# Shaping a minibinder for a DUF6714 family protein

How can a small protein cover oily side chains when charged ones lie all around them? Burying a hydrophobic surface releases ordered water, but burying a charge without a partner is costly. This is the problem posed by our target, a DUF6714 family protein from Archangium. Every structure and binding effect described here is an in silico prediction, not a measurement.

Target sequence: MAILARHRLLLLATASLLACEKKSPPPPPVPLAVDGGYSPLSIRSPARMHALKQEIAMAFAEVPYPGDERIVDGDNPYDLEMAELTRALRGRHWKQLSPRELRHHDLAFLSREALQFYLPAYLIGSLYDYGDTPYADILHSTVFALALAEGDTAREHILRQHEVEMFSVFSPEQKRAIRSFLEYVRDEMPDEFYRGDVPKRALTQYWGRDW

Starting binder: MKEILYRSRNILVVEEDGKIIFYHRNSDGEWEPTFVRPIDDSDTSVKEAFHEALRFFVFFFIRR

Here is the predicted structure of the unmutated complex.
Amino acid sequence: MAILARHRLLLLATASLLACEKKSPPPPPVPLAVDGGYSPLSIRSPARMHALKQEIAMAFAEVPYPGDERIVDGDNPYDLEMAELTRALRGRHWKQLSPRELRHHDLAFLSREALQFYLPAYLIGSLYDYGDTPYADILHSTVFALALAEGDTAREHILRQHEVEMFSVFSPEQKRAIRSFLEYVRDEMPDEFYRGDVPKRALTQYWGRDW
Amino acid sequence: MKEILYRSRNILVVEEDGKIIFYHRNSDGEWEPTFVRPIDDSDTSVKEAFHEALRFFVFFFIRR
Repeated sequence: MAILARHRLLLLATASLLACEKKSPPPPPVPLAVDGGYSPLSIRSPARMHALKQEIAMAFAEVPYPGDERIVDGDNPYDLEMAELTRALRGRHWKQLSPRELRHHDLAFLSREALQFYLPAYLIGSLYDYGDTPYADILHSTVFALALAEGDTAREHILRQHEVEMFSVFSPEQKRAIRSFLEYVRDEMPDEFYRGDVPKRALTQYWGRDW
Repeated sequence: MKEILYRSRNILVVEEDGKIIFYHRNSDGEWEPTFVRPIDDSDTSVKEAFHEALRFFVFFFIRR
């Protein structure tokens, strides 16, 4: 097998941190993609999309910034990936994130507090078409992160319990906004998931309740 | 030599021969397989299998 000398990436490590305020700035107006020149993935129901974005922004408006040390949980042997995610997100309000910044970071790495704070960027960012750039997978990673693990093994049960615990961080209003997001994806983006299977699964398993 | 599903500095995930294979970079700088999930008939796509495998991997191998 070839020895993969990936050390050239160490010279390209993005260690450049912008000098920004420690505290989150006031939220910028309007979700990150709406005036940035990207087209919606679906044009079926523009008023429904607008109402959805407003519901998300309102539901998450008061979530406190998790703190620079609470972007991810704990230390482990894969800490470099966690450190890179922390560096990309820390000090940034979710409305300030660009699509490029979102799609390289899997929601599964976030702490509970960071998930509550940053999720609206991923929900709103999922609604837009970024073309055939390598950055175009926000929708799928977001919807899959909201679906519970399936299966009946002990390890699958433990994982599903953890996922429910992570979801418990959300307020009822926030859970209703997540429900509205999944319903929108199911109804208005059926070609993105086979017969809407994954959004429908997430709704049936958890989010479709009367919060 | 198959499809790369995810790549970072220390994690590589590929689809090969009906399996999702997670590699991590060891202390010698080499890719070492750490987790394998077969794709089965209940998976509707490779993308679904990848996301199911990723959340399992993150929880049991990264967050623990």

The binder has 64 residues, arranged as strands followed by a helix. Each round mutates the reference, meaning the best design so far, and is compared with it. Mutated positions always belong to the binder.

## Round 1: positions 47 and 52

What happens when the helix gives up charges, with K to M at position 47 and E to Q at position 52?

Result: The pair is computed to be neutral, so the reference stays. Binder K47 forms a salt bridge with target D137, and E52 with target R201. Both bridges disappear: M47 only grazes target F144, and Q52 brushes L148, A149, E150 and R201. Perhaps these ion pairs barely repay the cost of shedding water.

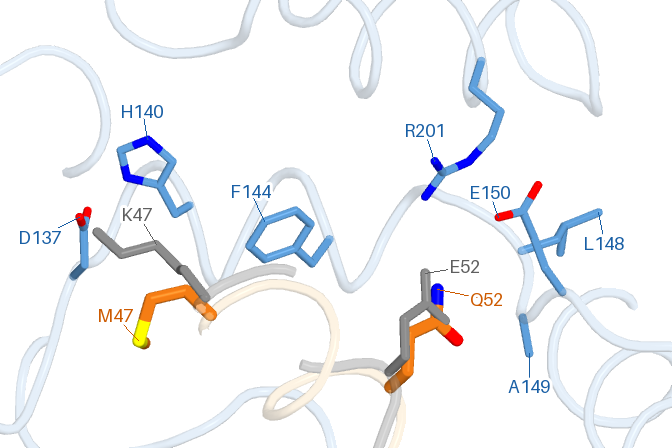
Positions 47 (K to M) and 52 (E to Q) with target D137, F144 and R201, showing old side chains in gray, new ones in orange and the target in blue. Throughout, dashed lines are the polar contacts of just the one model drawn; a bond that most other predictions lack is treated as absent in the text.

## Round 2: positions 30 and 59

How does the design respond to E to R at position 30, in the fourth strand, and F to T at position 59, in the helix?

Result: This combination is computed to be unfavorable and is dropped. Position 30 has no lasting target contact either way. Binder F59 rests against target I158, L159 and H162, but the smaller T59 misses I158. Lost hydrophobic cover is the likelier cause, though neither mutation is tested alone.

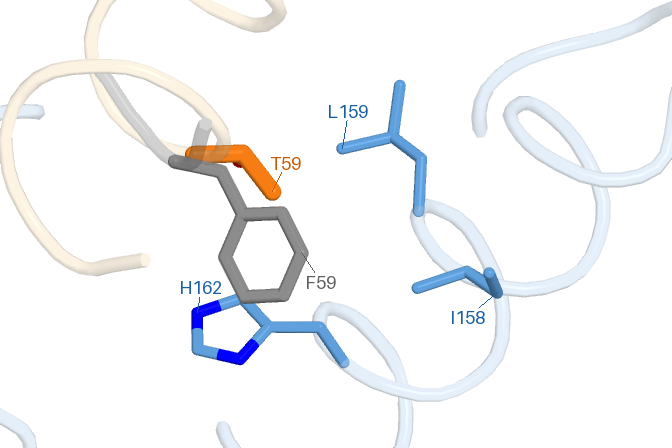
F to T at position 59, with target I158, L159 and H162.

## Round 3: position 10

What does N to D at position 10 do to this loop?

Result: The computed effect is negligible, and N10 stays. It lies against target L80 and hydrogen-bonds to E81 through the backbone, whereas D10 only skims L80. The binder shifts and its Y6 bonds to target E81, which may compensate.

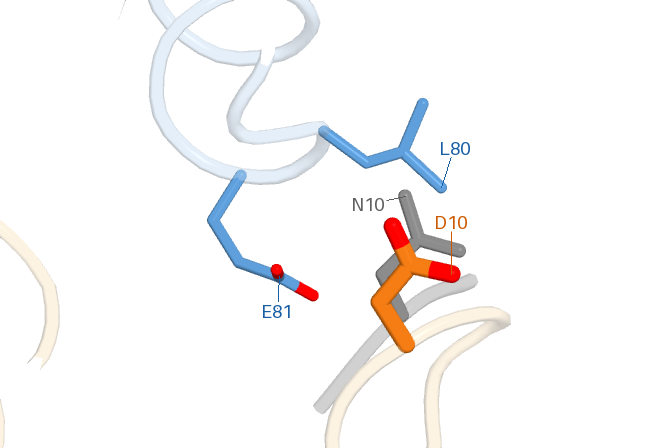
N to D at position 10, with target L80 and E81.

## Round 4: position 25

Does R to A at position 25, in the third strand, make a difference?

Result: The mutation is computed to be neutral and is not kept. Neither side chain holds a contact with the target, so there is probably little to lose, and an added hydrogen bond from binder Y6 to target E81 brings no evident gain.

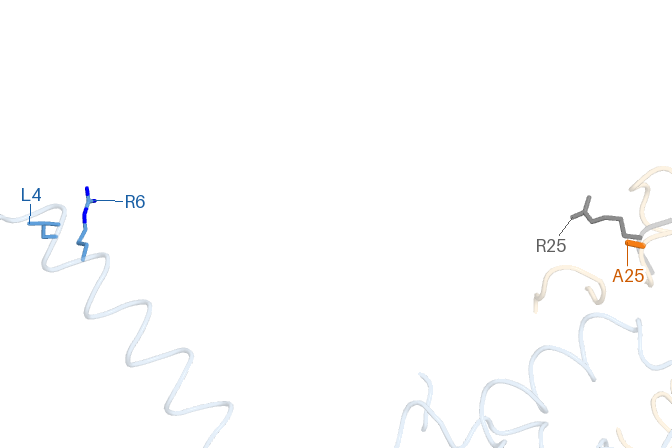
R to A at position 25, with target L4 and R6.

## Round 5: positions 59 and 60

What follows from F to D at position 59 and F to K at position 60, neighbors in the helix?

Result: The pair is computed to be strongly unfavorable and is discarded. In the reference, these rings together cover target R155, I158, L159 and H162. The mutant cannot be placed reliably, so its contacts are unknown. Charges probably suit this largely oily patch poorly, consistent with round 2.

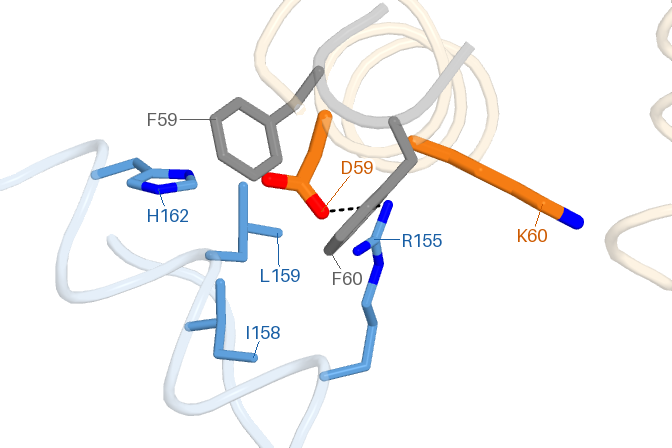
F to D at position 59 and F to K at position 60, with target R155, I158, L159 and H162.

## Round 6: positions 9 and 24

How do R to V at position 9, in a loop, and H to E at position 24, in the third strand, fare?

Result: Together they are computed to make little difference, and neither is kept. Position 9 trades a salt bridge with target E84 for packing against L80. Position 24 stays against target Y78 and adds a hydrogen bond to it. The gains may simply offset the loss.

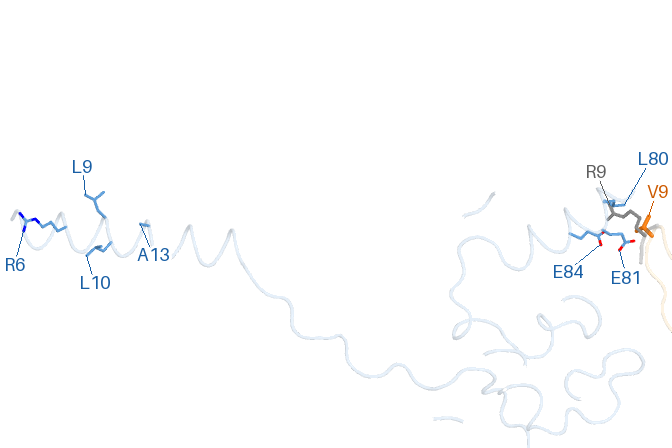
R to V at position 9, with target L80, E81 and E84.

## Round 7: positions 48 and 57

What about E to R at position 48 and F to L at position 57, both in the helix?

Result: A strongly unfavorable effect is computed, and the reference stands. Binder E48 leans on target F144, while F57 has no persistent target contact. No dependable binding arrangement emerges for the mutant. R48 might repel nearby target R201, or L57 might weaken the binder's fold, but this round cannot tell which.

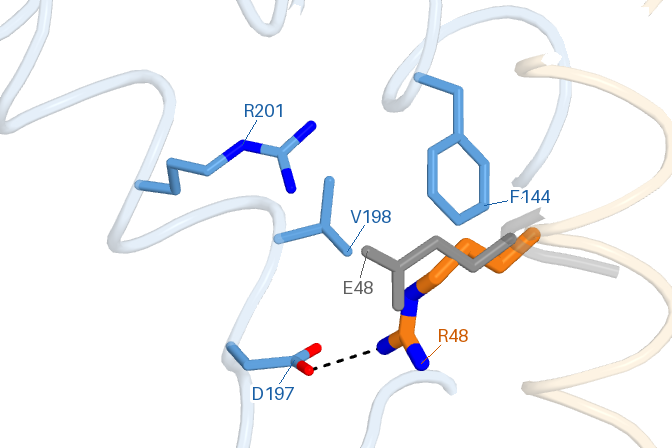
E to R at position 48, with target F144, D197, V198 and R201.

## Round 8: positions 30 and 61

What is the effect of E to Q at position 30, in the fourth strand, and F to E at position 61, in the helix?

Result: The pair is computed to be neutral and is set aside. Position 30 remains uninvolved. Binder F61 merely brushes target Y78 and R155, and E61 still brushes R155. Unlike the rings in round 5, this one covers little of the target, which may be why a charge is tolerated.

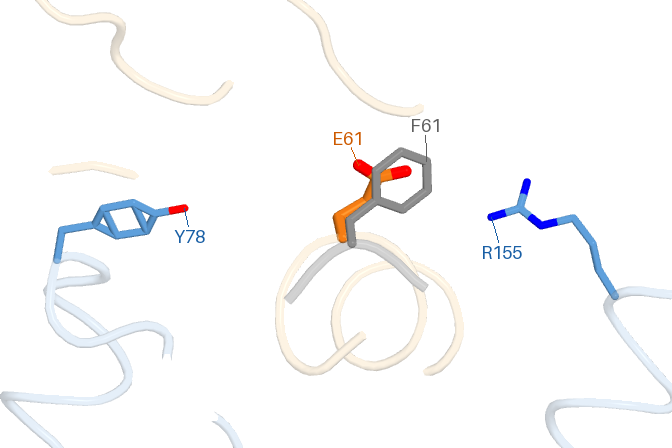
F to E at position 61, with target Y78 and R155.

## Round 9: positions 11 and 62

Where do I to L at position 11, in the second strand, and I to T at position 62, in the helix, lead?

Result: No appreciable change is computed, so both isoleucines stay. Position 11 loosens against target E81. Binder I62 nestles against target Y78, M82 and F109, whereas T62 only grazes N76, D79 and M82. New contacts, including binder L54 against target F109, may make up the difference.

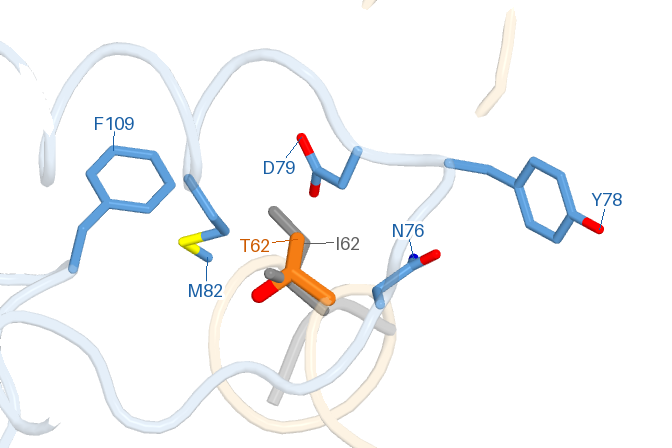
I to T at position 62, with target N76, Y78, D79, M82 and F109.

## Round 10: position 52

How does the helix take E to L at position 52?

Result: The swap is computed to be neutral and goes no further. The salt bridge to target R201 gives way to packing against A149. The binder moves, and its R37 pairs with target E156. As in round 1, the R201 bridge appears replaceable.

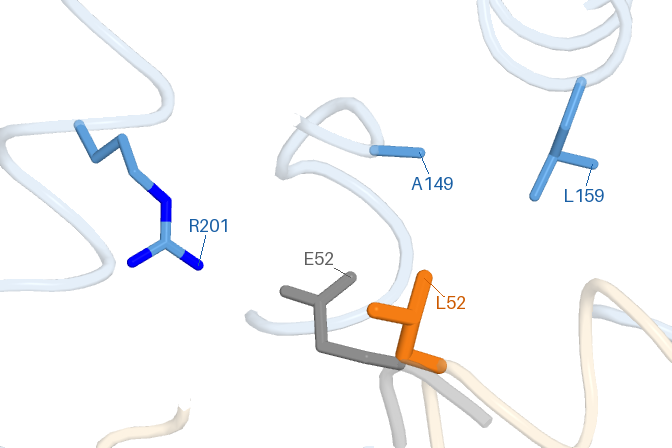
E to L at position 52, with target A149, L159 and R201.

## Round 11: position 51

What comes of H to F at position 51, in the helix?

Result: This mutation is computed to be favorable and becomes the reference. Binder H51 lies against target H140, S141 and F144. F51 keeps these partners and also reaches H104 and D137. A larger, less polar ring plausibly fills this space better and is easier to bury, despite some packing lost elsewhere.

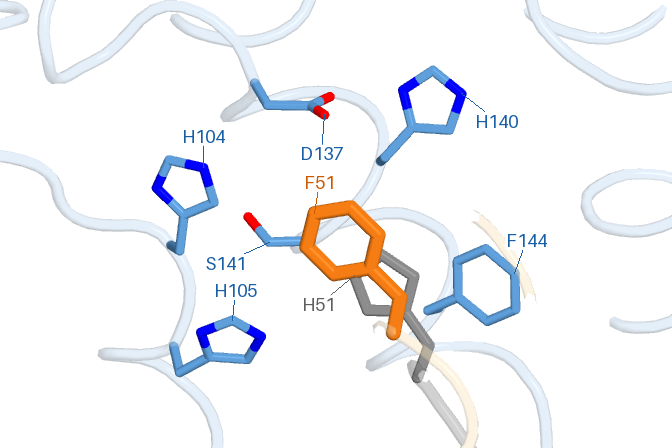
H to F at position 51, with target H104, D137, H140, S141 and F144.

## Round 12: position 3

What does E to Y at position 3 bring to the first strand?

Result: It is computed to be strongly unfavorable, so E3 stays. The glutamate has no stable target contact, while Y3 and binder L5 both meet target Y135. Meanwhile, binder R9 loses target E84 and binder F51 loses target D137. These changes do not readily explain so large a setback.

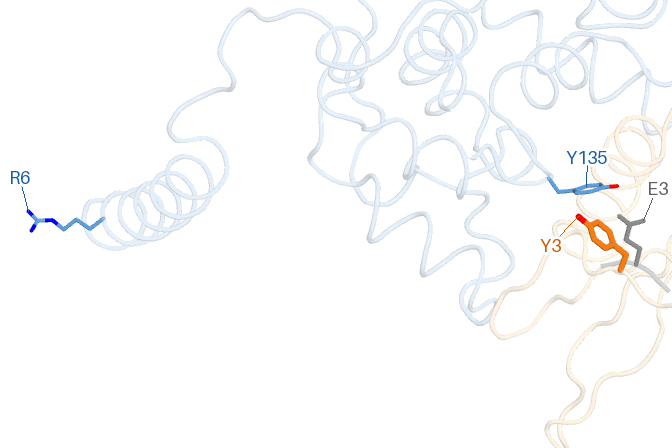
E to Y at position 3, with target R6 and Y135.

## Round 13: positions 8 and 56

How do S to T at position 8, in a loop, and F to D at position 56, in the helix, play out?

Result: The computed effect is unfavorable, and both are dropped. Binder T8 keeps the hydrogen bond to target E81 and adds packing. Binder F56 covers target R155 and L159, whereas D56 only forms a salt bridge with R155. The binder shifts, and its F51 leaves target H104. The ion pair probably cannot replace the ring's cover, although T8 may also contribute.

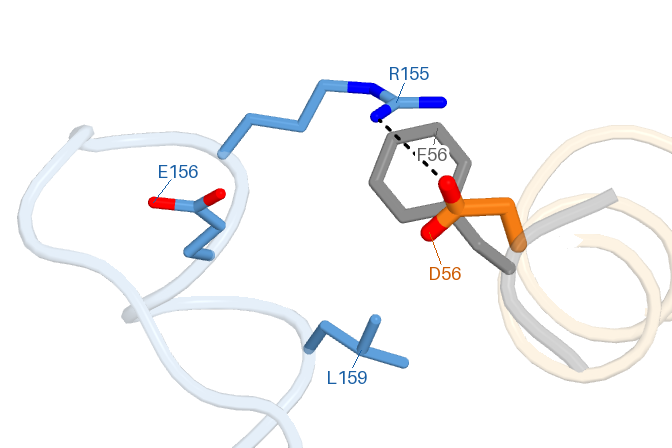
F to D at position 56, with target R155, E156 and L159.

## Round 14: positions 48 and 51

What happens to the helix with E to I at position 48 and F to L at position 51?

Result: The pair is computed to be strongly unfavorable and is rejected. Binder I48 still touches target F144, but L51 no longer reaches target H104 or D137, and binder T44 loses target Y194. Position 51 may need a broad ring rather than just hydrophobicity. Removing the acid at position 48 could equally be responsible.

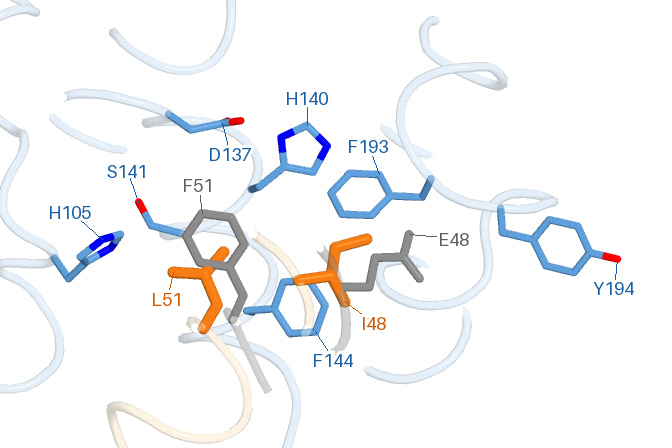
F to L at position 51 and E to I at position 48, with target D137, H140, S141, F144 and Y194.

## Round 15: positions 24 and 58

What do H to K at position 24, in the third strand, and V to I at position 58, in the helix, produce?

Result: Together they are computed to be favorable, and both enter the reference. Binder H24 only grazes target D79, and K24 has no lasting contact. I58 keeps valine's packing against target A108 and F109 and extends to H105, while binder E48 gains a hydrogen bond to the backbone of target Y194. The extra carbon at position 58 may improve the fit, but its effect is not isolated.

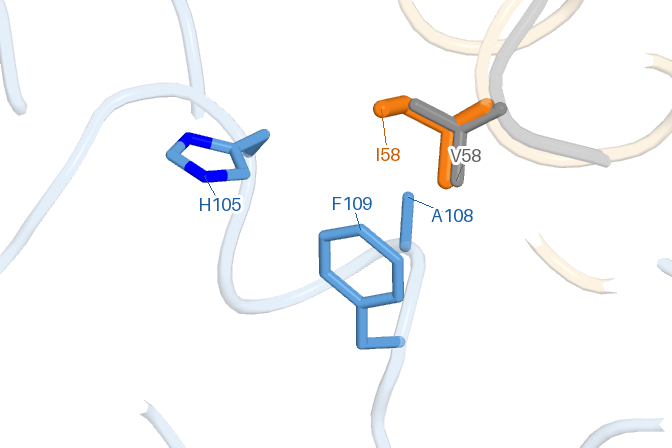
V to I at position 58, with target H105, A108 and F109.

## Round 16: positions 48 and 63

How do two charge-preserving mutations in the helix behave, E to D at position 48 and R to K at position 63?

Result: The combination is computed to be favorable and is carried forward. Binder D48 stays against target F144 but loses the bond to Y194. K63 retains the salt bridge to target D73 and the hydrogen bond to the A108 backbone. It adds bonds to the backbones of N76, F109 and L110, and packs against M82 and F109. Lysine's compact tip may suit this niche of backbone oxygens, though D48 could share the credit.

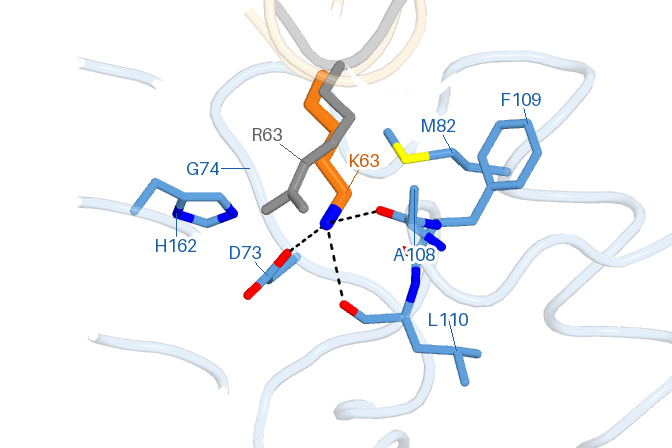
R to K at position 63, with target D73, M82, A108, F109 and L110.

## What this target wants

The best design comes from round 16 and carries K24, D48, F51, I58 and K63. It is computed to be far more favorable than the start, with a confidently modelled interface.

Final binder: MKEILYRSRNILVVEEDGKIIFYKRNSDGEWEPTFVRPIDDSDTSVKDAFFEALRFFIFFFIKR

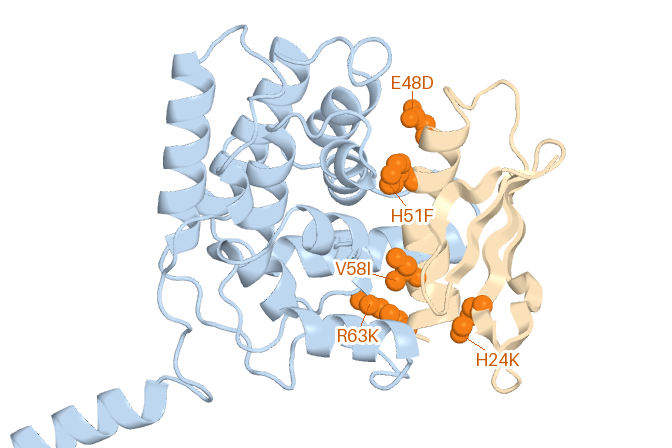
The final complex, with the target in pale blue, the binder in pale orange and side chains that differ from the start as orange spheres.

The predictions favor a binder helix with a hydrophobic face. The clearest preference is for F at position 51, against target H140, S141 and F144. They also favor keeping F56, F59 and F60 over the patch around target R155, I158 and L159, and an aliphatic side chain such as I58 against target A108 and F109.

Among the charges, the predictions lean toward K63, paired with target D73 and nearby backbone oxygens, and an acid at position 48, although both rest on paired mutations. The salt bridges from binder positions 9, 47 and 52 appear negotiable.

They weigh against small polar or charged replacements for the interface rings, even when a salt bridge forms, and against tyrosine at position 3, despite the contact it adds.